Student: A phenylalanine flanked by prolines sits on a loop of our target, bis(5'-nucleosyl)-tetraphosphatase [asymmetrical]. What does a binder need at that site?

The target is: MKEKSCGAVVYKIINDQRYYLVEKMNLGHTSIPKGHVEPTDKNDEDTARREIKEETSLNVTIDTGFKHHINYSPFPGINKDVYFFVAECKEDTIAHDDHDDEVKSCIWLPIKEAIDAVTFETDKKTLRKADEYLKNKNN

The starting 87-residue minibinder is: MTLEEAKEKHPELKEAFDKYAEFSKANKKQGAESFKLAEEILNLFVELGFLTKEQKENGLQAVADYGKNGLKVLVLYIGAILKEKDQ

Tutor: That residue is the target's Phe75, and binder helix 5 rests against it. Helix 4 reaches target Tyr72, Phe120, Lys34 and Lys80, while helix 3 meets target Leu27. All structures and binding outcomes here are computed, not measured. Each variant is compared with the template, the best design so far.

Student: What is the expected outcome of Gly31→Asp with Asn58→His?

Tutor: Probably diminished binding. Binder loop position 31 still only grazes target Asn26 and Leu27, and position 58 grazes target Tyr72. Binder Ala32 loses its backbone hydrogen bond to Asn26, perhaps because the neighbouring loop needs glycine's flexibility.

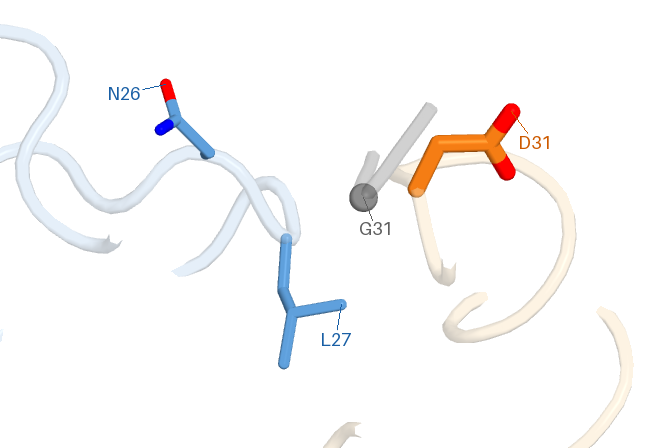
Gly31→Asp near target Asn26 and Leu27, with the old side chain gray, the new orange and target residues blue. Dashes in these pictures mark polar contacts in a single prediction; only those that persist from model to model count as bonds in the text.

Student: Should I worry about Ala32→Pro with Leu76→Phe?

Tutor: No, binding is predicted to improve, and this becomes the template. Proline, which lacks an amide hydrogen, trades alanine's backbone hydrogen bonds with target Asn26 and Leu27 for packing against Leu27. Phe76 loses leucine's contact with target Phe75, which binder Leu74 now touches. Proline may steady the start of helix 3, but neither mutation is isolated.

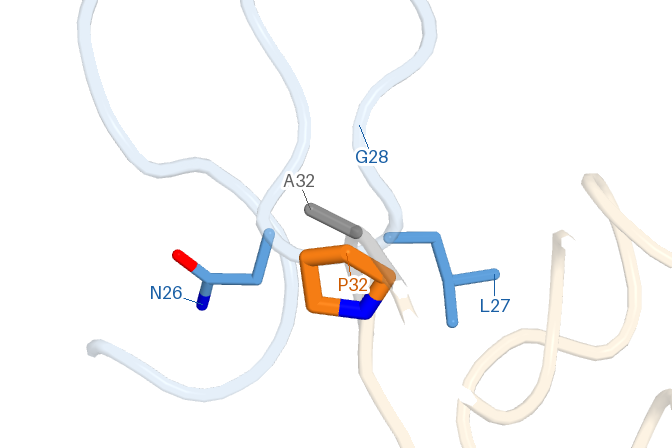
Ala32→Pro beside target Asn26, Leu27 and Gly28.

Student: What's the verdict on Leu48→Lys with Gly79→Asn?

Tutor: Unfavorable: much weaker predicted binding. Neither position makes lasting contact with the target, before or after. These polar replacements may disturb the packing of binder helices 3 and 5.

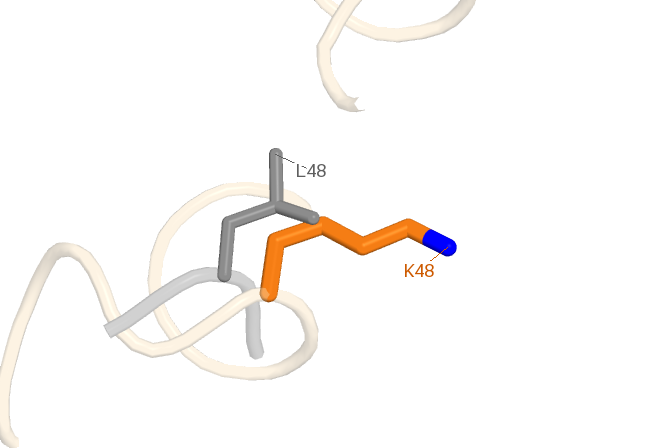
Leu48→Lys, with the old binder overlaid on the new pose and no target residue close enough to draw.

Student: Summarise the consequence of Asp65→Glu with Lys72→Leu.

Tutor: Reduced binding is expected. On binder helix 4, Asp65 forms salt bridges with target Lys34 and Lys80, whereas glutamate keeps only Lys80. Binder position 72 has no steady partner either way.

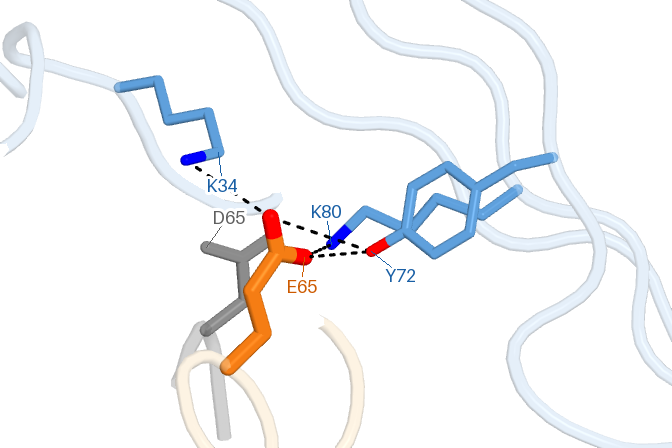
Asp65→Glu with target Lys34, Tyr72 and Lys80.

Student: What should I expect from Asp65→Glu alone?

Tutor: Probably diminished binding again. Glutamate gains a hydrogen bond to target His36 but still loses Lys34. The charge is unchanged, so the shorter aspartate seems better placed to reach both target lysines.

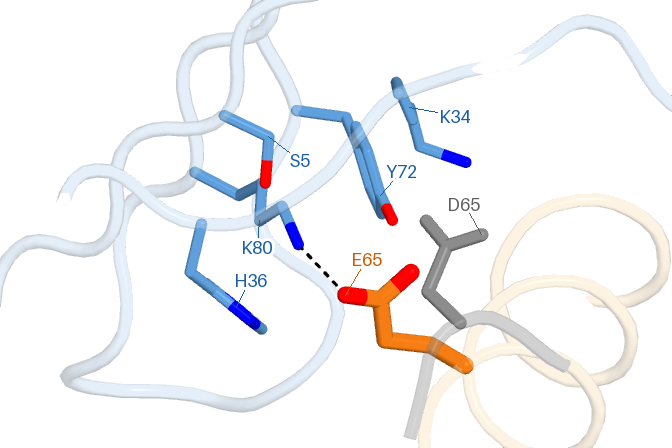
Asp65→Glu among target Ser5, Lys34, His36, Tyr72 and Lys80.

Student: Might Gln30→Asn with Glu57→Met hurt binding?

Tutor: Yes, it is predicted to worsen sharply. Binder loop position 30 only brushes target Leu27 either way. Met57 packs against target Phe120, which glutamate merely skimmed, but binder Leu74 and Tyr77 lose target Phe75. The local hydrophobic gain may not repay those losses.

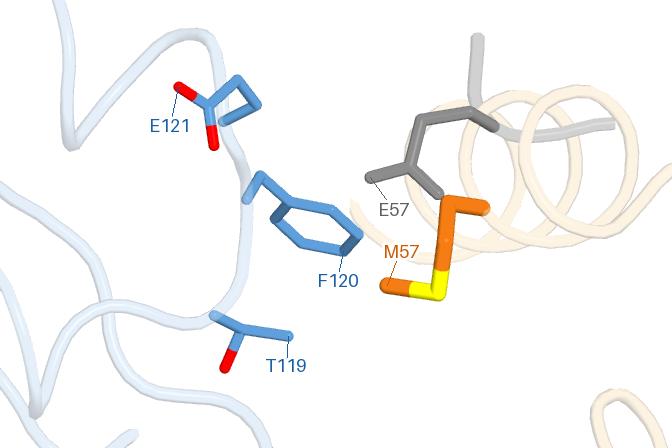
Glu57→Met near target Thr119, Phe120 and Glu121.

Student: And the verdict on Gly31→Asp by itself?

Tutor: Unfavorable: far weaker modelled binding. Its glancing contacts with target Asn26 and Leu27 persist, so they explain little. This binder loop may need a backbone shape that glycine adopts more easily.

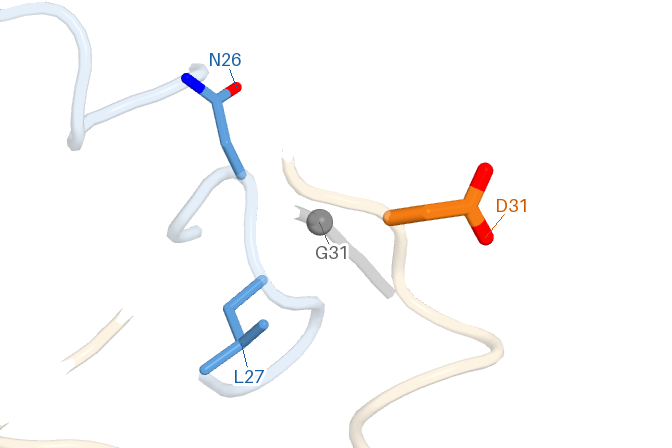
Gly31→Asp beside target Asn26 and Leu27.

Student: Sum up the effect of Leu60→Ile.

Tutor: Greatly reduced binding is predicted. Both side chains pack against target Phe120, but binder Leu74 loses target Phe75, and binder Tyr77 loses target Ile78. Isoleucine branches closer to the backbone, which could alter how helix 4 sits.

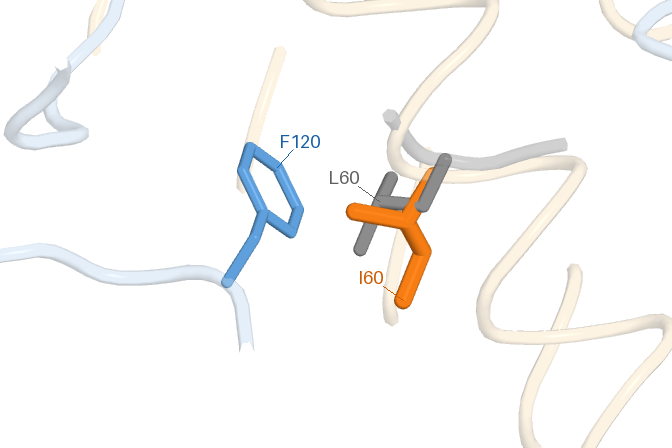
Leu60→Ile against target Phe120.

Student: What is the likely outcome of Ala62→Gly?

Tutor: Improved predicted binding, making this the template. Alanine presses on target Pro74 and Phe75, while glycine only grazes target Tyr72 and Pro74. Binder Gln61 now packs against Tyr72, and binder Tyr66 against Phe75. Removing the methyl group may let helix 4 settle more comfortably.

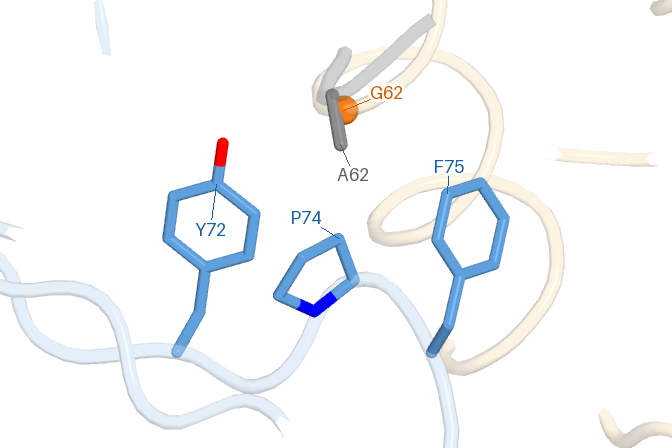
Ala62→Gly facing target Tyr72, Pro74 and Phe75.

Student: Is Lys83→Glu cause for concern?

Tutor: Yes, predicted binding falls steeply. Neither side chain on helix 5 holds the target, yet binder Asp65 loses target Lys34 and binder Tyr66 loses target Glu3. The charge reversal seems to act indirectly, and the contacts don't show how.

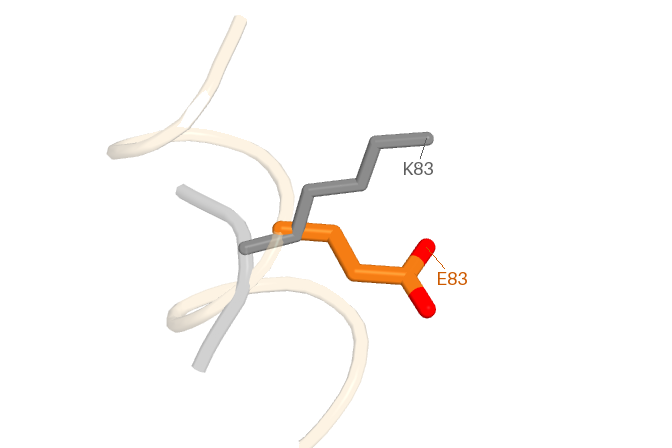
Lys83→Glu, with the old binder overlaid on the new pose and no target residue within drawing range.

Student: How do you judge Phe76→Leu with Lys85→Ala?

Tutor: Favorable: stronger computed binding, and both enter the template, restoring the original Leu76. Neither helix 5 position steadily touches the target before or after, so contacts cannot explain the gain or assign the credit.

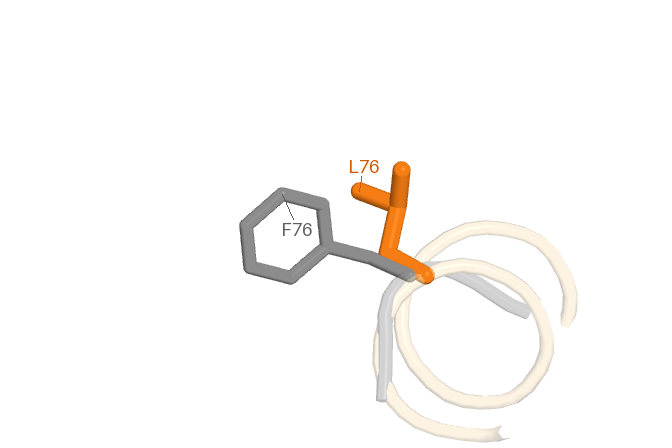
Phe76→Leu, with no target residue near enough to show.

Student: Summarise Ala64→Leu with Leu74→Gln.

Tutor: Greatly reduced predicted binding, with no reliable placement of the binder. In the template, Ala64 nestles against target His29 and Phe120, and Leu74 against target Phe75. Leucine might crowd the first site and polar glutamine might suit the second poorly, but the new contacts are unknown.

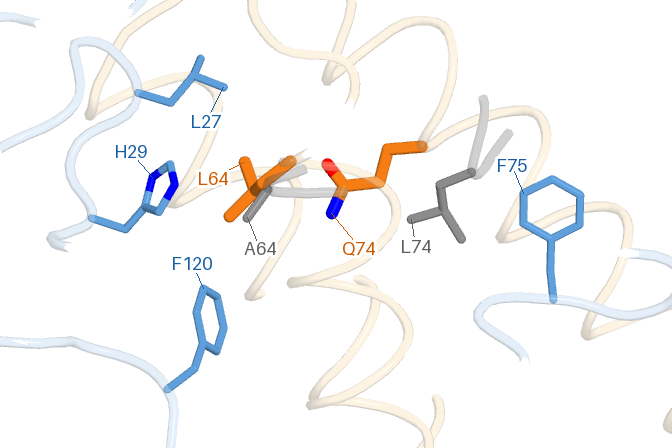
Ala64→Leu and Leu74→Gln with target Leu27, His29, Phe75 and Phe120.

Student: What is expected of Gly67→Ala with Tyr77→Phe?

Tutor: Probably much diminished binding. Ala67, in a binder loop, gains packing against target Leu27. Tyr77 rests on target Phe75 and Ile78, whereas phenylalanine only skims that loop. Either the missing hydroxyl or a stiffer binder loop could be responsible.

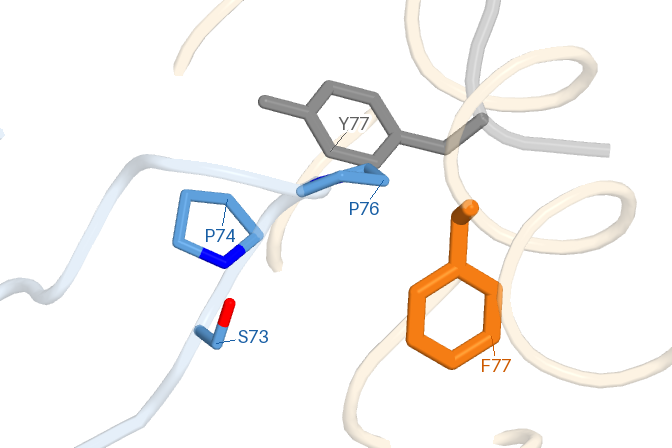
Tyr77→Phe near target Ser73, Pro74 and Pro76, with the old binder overlaid on the new pose.

Student: Should Ser24→Ala with Lys83→Glu worry me?

Tutor: Yes, binding is predicted to be far worse. Neither position engages the target directly. As with Lys83→Glu alone, the salt bridge to target Lys34 and packing against target Glu3 disappear, so that mutation is the likelier cause.

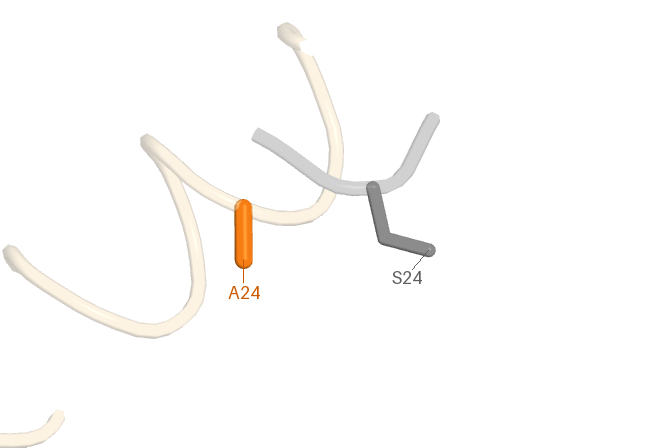
Ser24→Ala, with no target residue close enough to draw.

Student: What's the verdict on Asn58→Gly with Ala64→Ser?

Tutor: Unfavorable: much weaker modelled binding. Serine keeps alanine's packing against target His29 and Phe120 and adds a hydrogen bond to His29. Glycine gives up asparagine's packing against target Tyr72 and may loosen helix 4, though the mutations' effects cannot be separated.

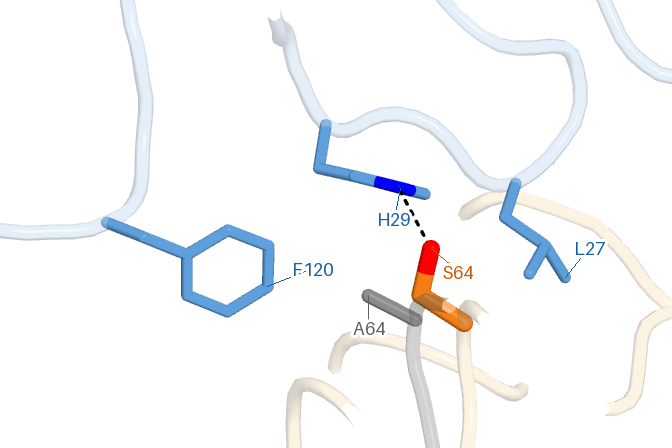
Ala64→Ser beside target Leu27, His29 and Phe120.

Student: Give me the consequence of Gly59→Trp.

Tutor: Sharply reduced binding is expected. Glycine on helix 4 scarcely meets the target, while tryptophan covers target Pro74, Phe75 and Pro76. However, binder Tyr77 loses target Ile78 and binder Ile81 loses Pro76, suggesting that the bulky ring displaces helix 5.

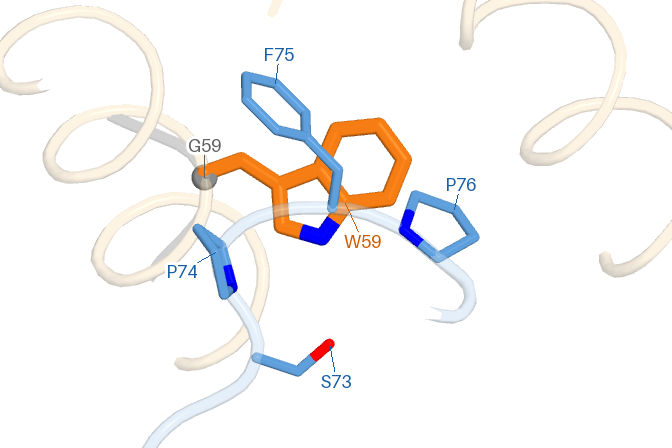
Gly59→Trp with target Ser73, Pro74, Phe75 and Pro76.

Student: What outcome is expected for Phe35→Leu with Lys68→Asp?

Tutor: Probably greatly diminished binding. On helix 3, Phe35 spans target Leu27 and His29, but the smaller leucine keeps only His29. Binder Lys68 lies just within reach of target Glu102, and aspartate loses that contact, possibly through charge repulsion. Either change could matter.

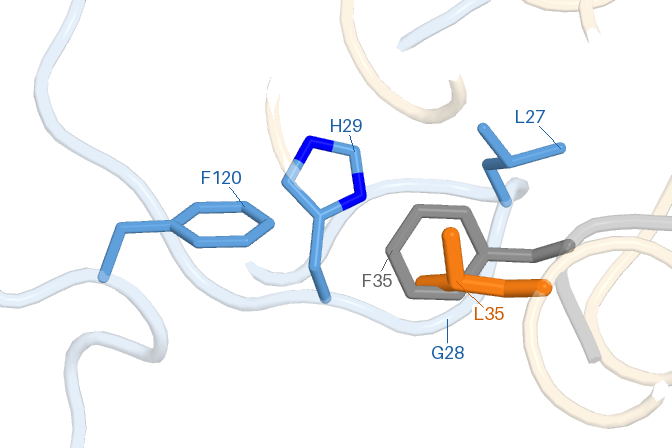
Phe35→Leu near target Leu27, Gly28, His29 and Phe120.

Student: Could Gly59→Leu damage binding?

Tutor: Yes, a large loss is predicted. Leucine gains packing against target Phe75, but binder Phe35, Tyr77 and Ala80 lose target His29, Ile78 and Pro76 respectively. As with tryptophan, filling this space seems to push other contacts apart.

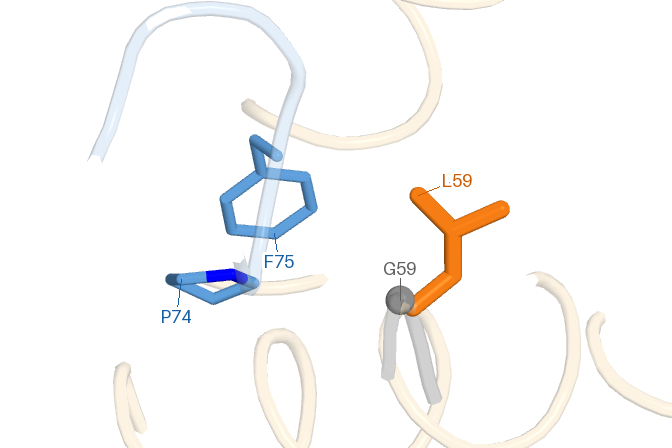
Gly59→Leu facing target Pro74 and Phe75.

Student: Which design comes out best overall?

Tutor: The template carrying Ala32→Pro, Ala62→Gly and Lys85→Ala. It is predicted to bind far better than the start, with a confidently modelled interface.

Its sequence is: MTLEEAKEKHPELKEAFDKYAEFSKANKKQGPESFKLAEEILNLFVELGFLTKEQKENGLQGVADYGKNGLKVLVLYIGAILKEADQ

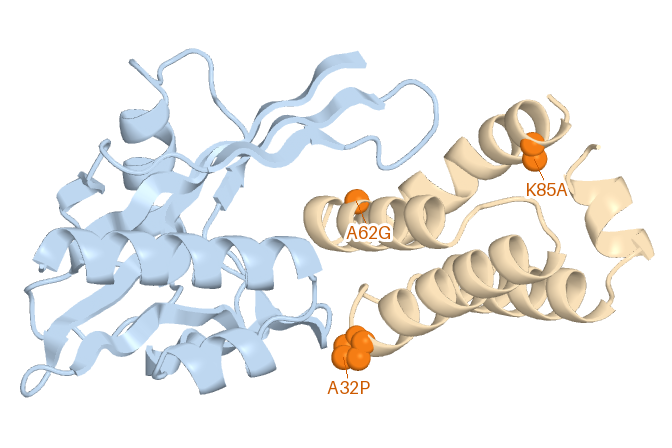
The final complex, with the target pale blue, the binder pale orange and side chains that differ from the start as orange spheres.

Student: So what does this target want from a binder?

Tutor: The predictions favor a close-fitting helix 4. That means a short acid, Asp65, bridging target Lys34 and Lys80; Leu60 and small Ala64 against target Phe120; polar Asn58 and Gln61 on target Tyr72; and aromatic Tyr66 reaching target Glu3 and Phe75. Glycine is favored at binder positions 59 and 62, facing the target's Pro74 loop.

On helix 3, the rings of Pro32 and Phe35 cover target Leu27. On helix 5, the largely hydrophobic Val73, Leu74 and Tyr77 surround target Phe75, while Ala80, Ile81 and Glu84 meet target Pro76.

In the binder, the predictions argue against bulk at 59, isoleucine at 60, a longer acid at 65, aspartate at 31 and glutamate at 83. They also suggest judging any new contact by what the rest of the interface gives up for it.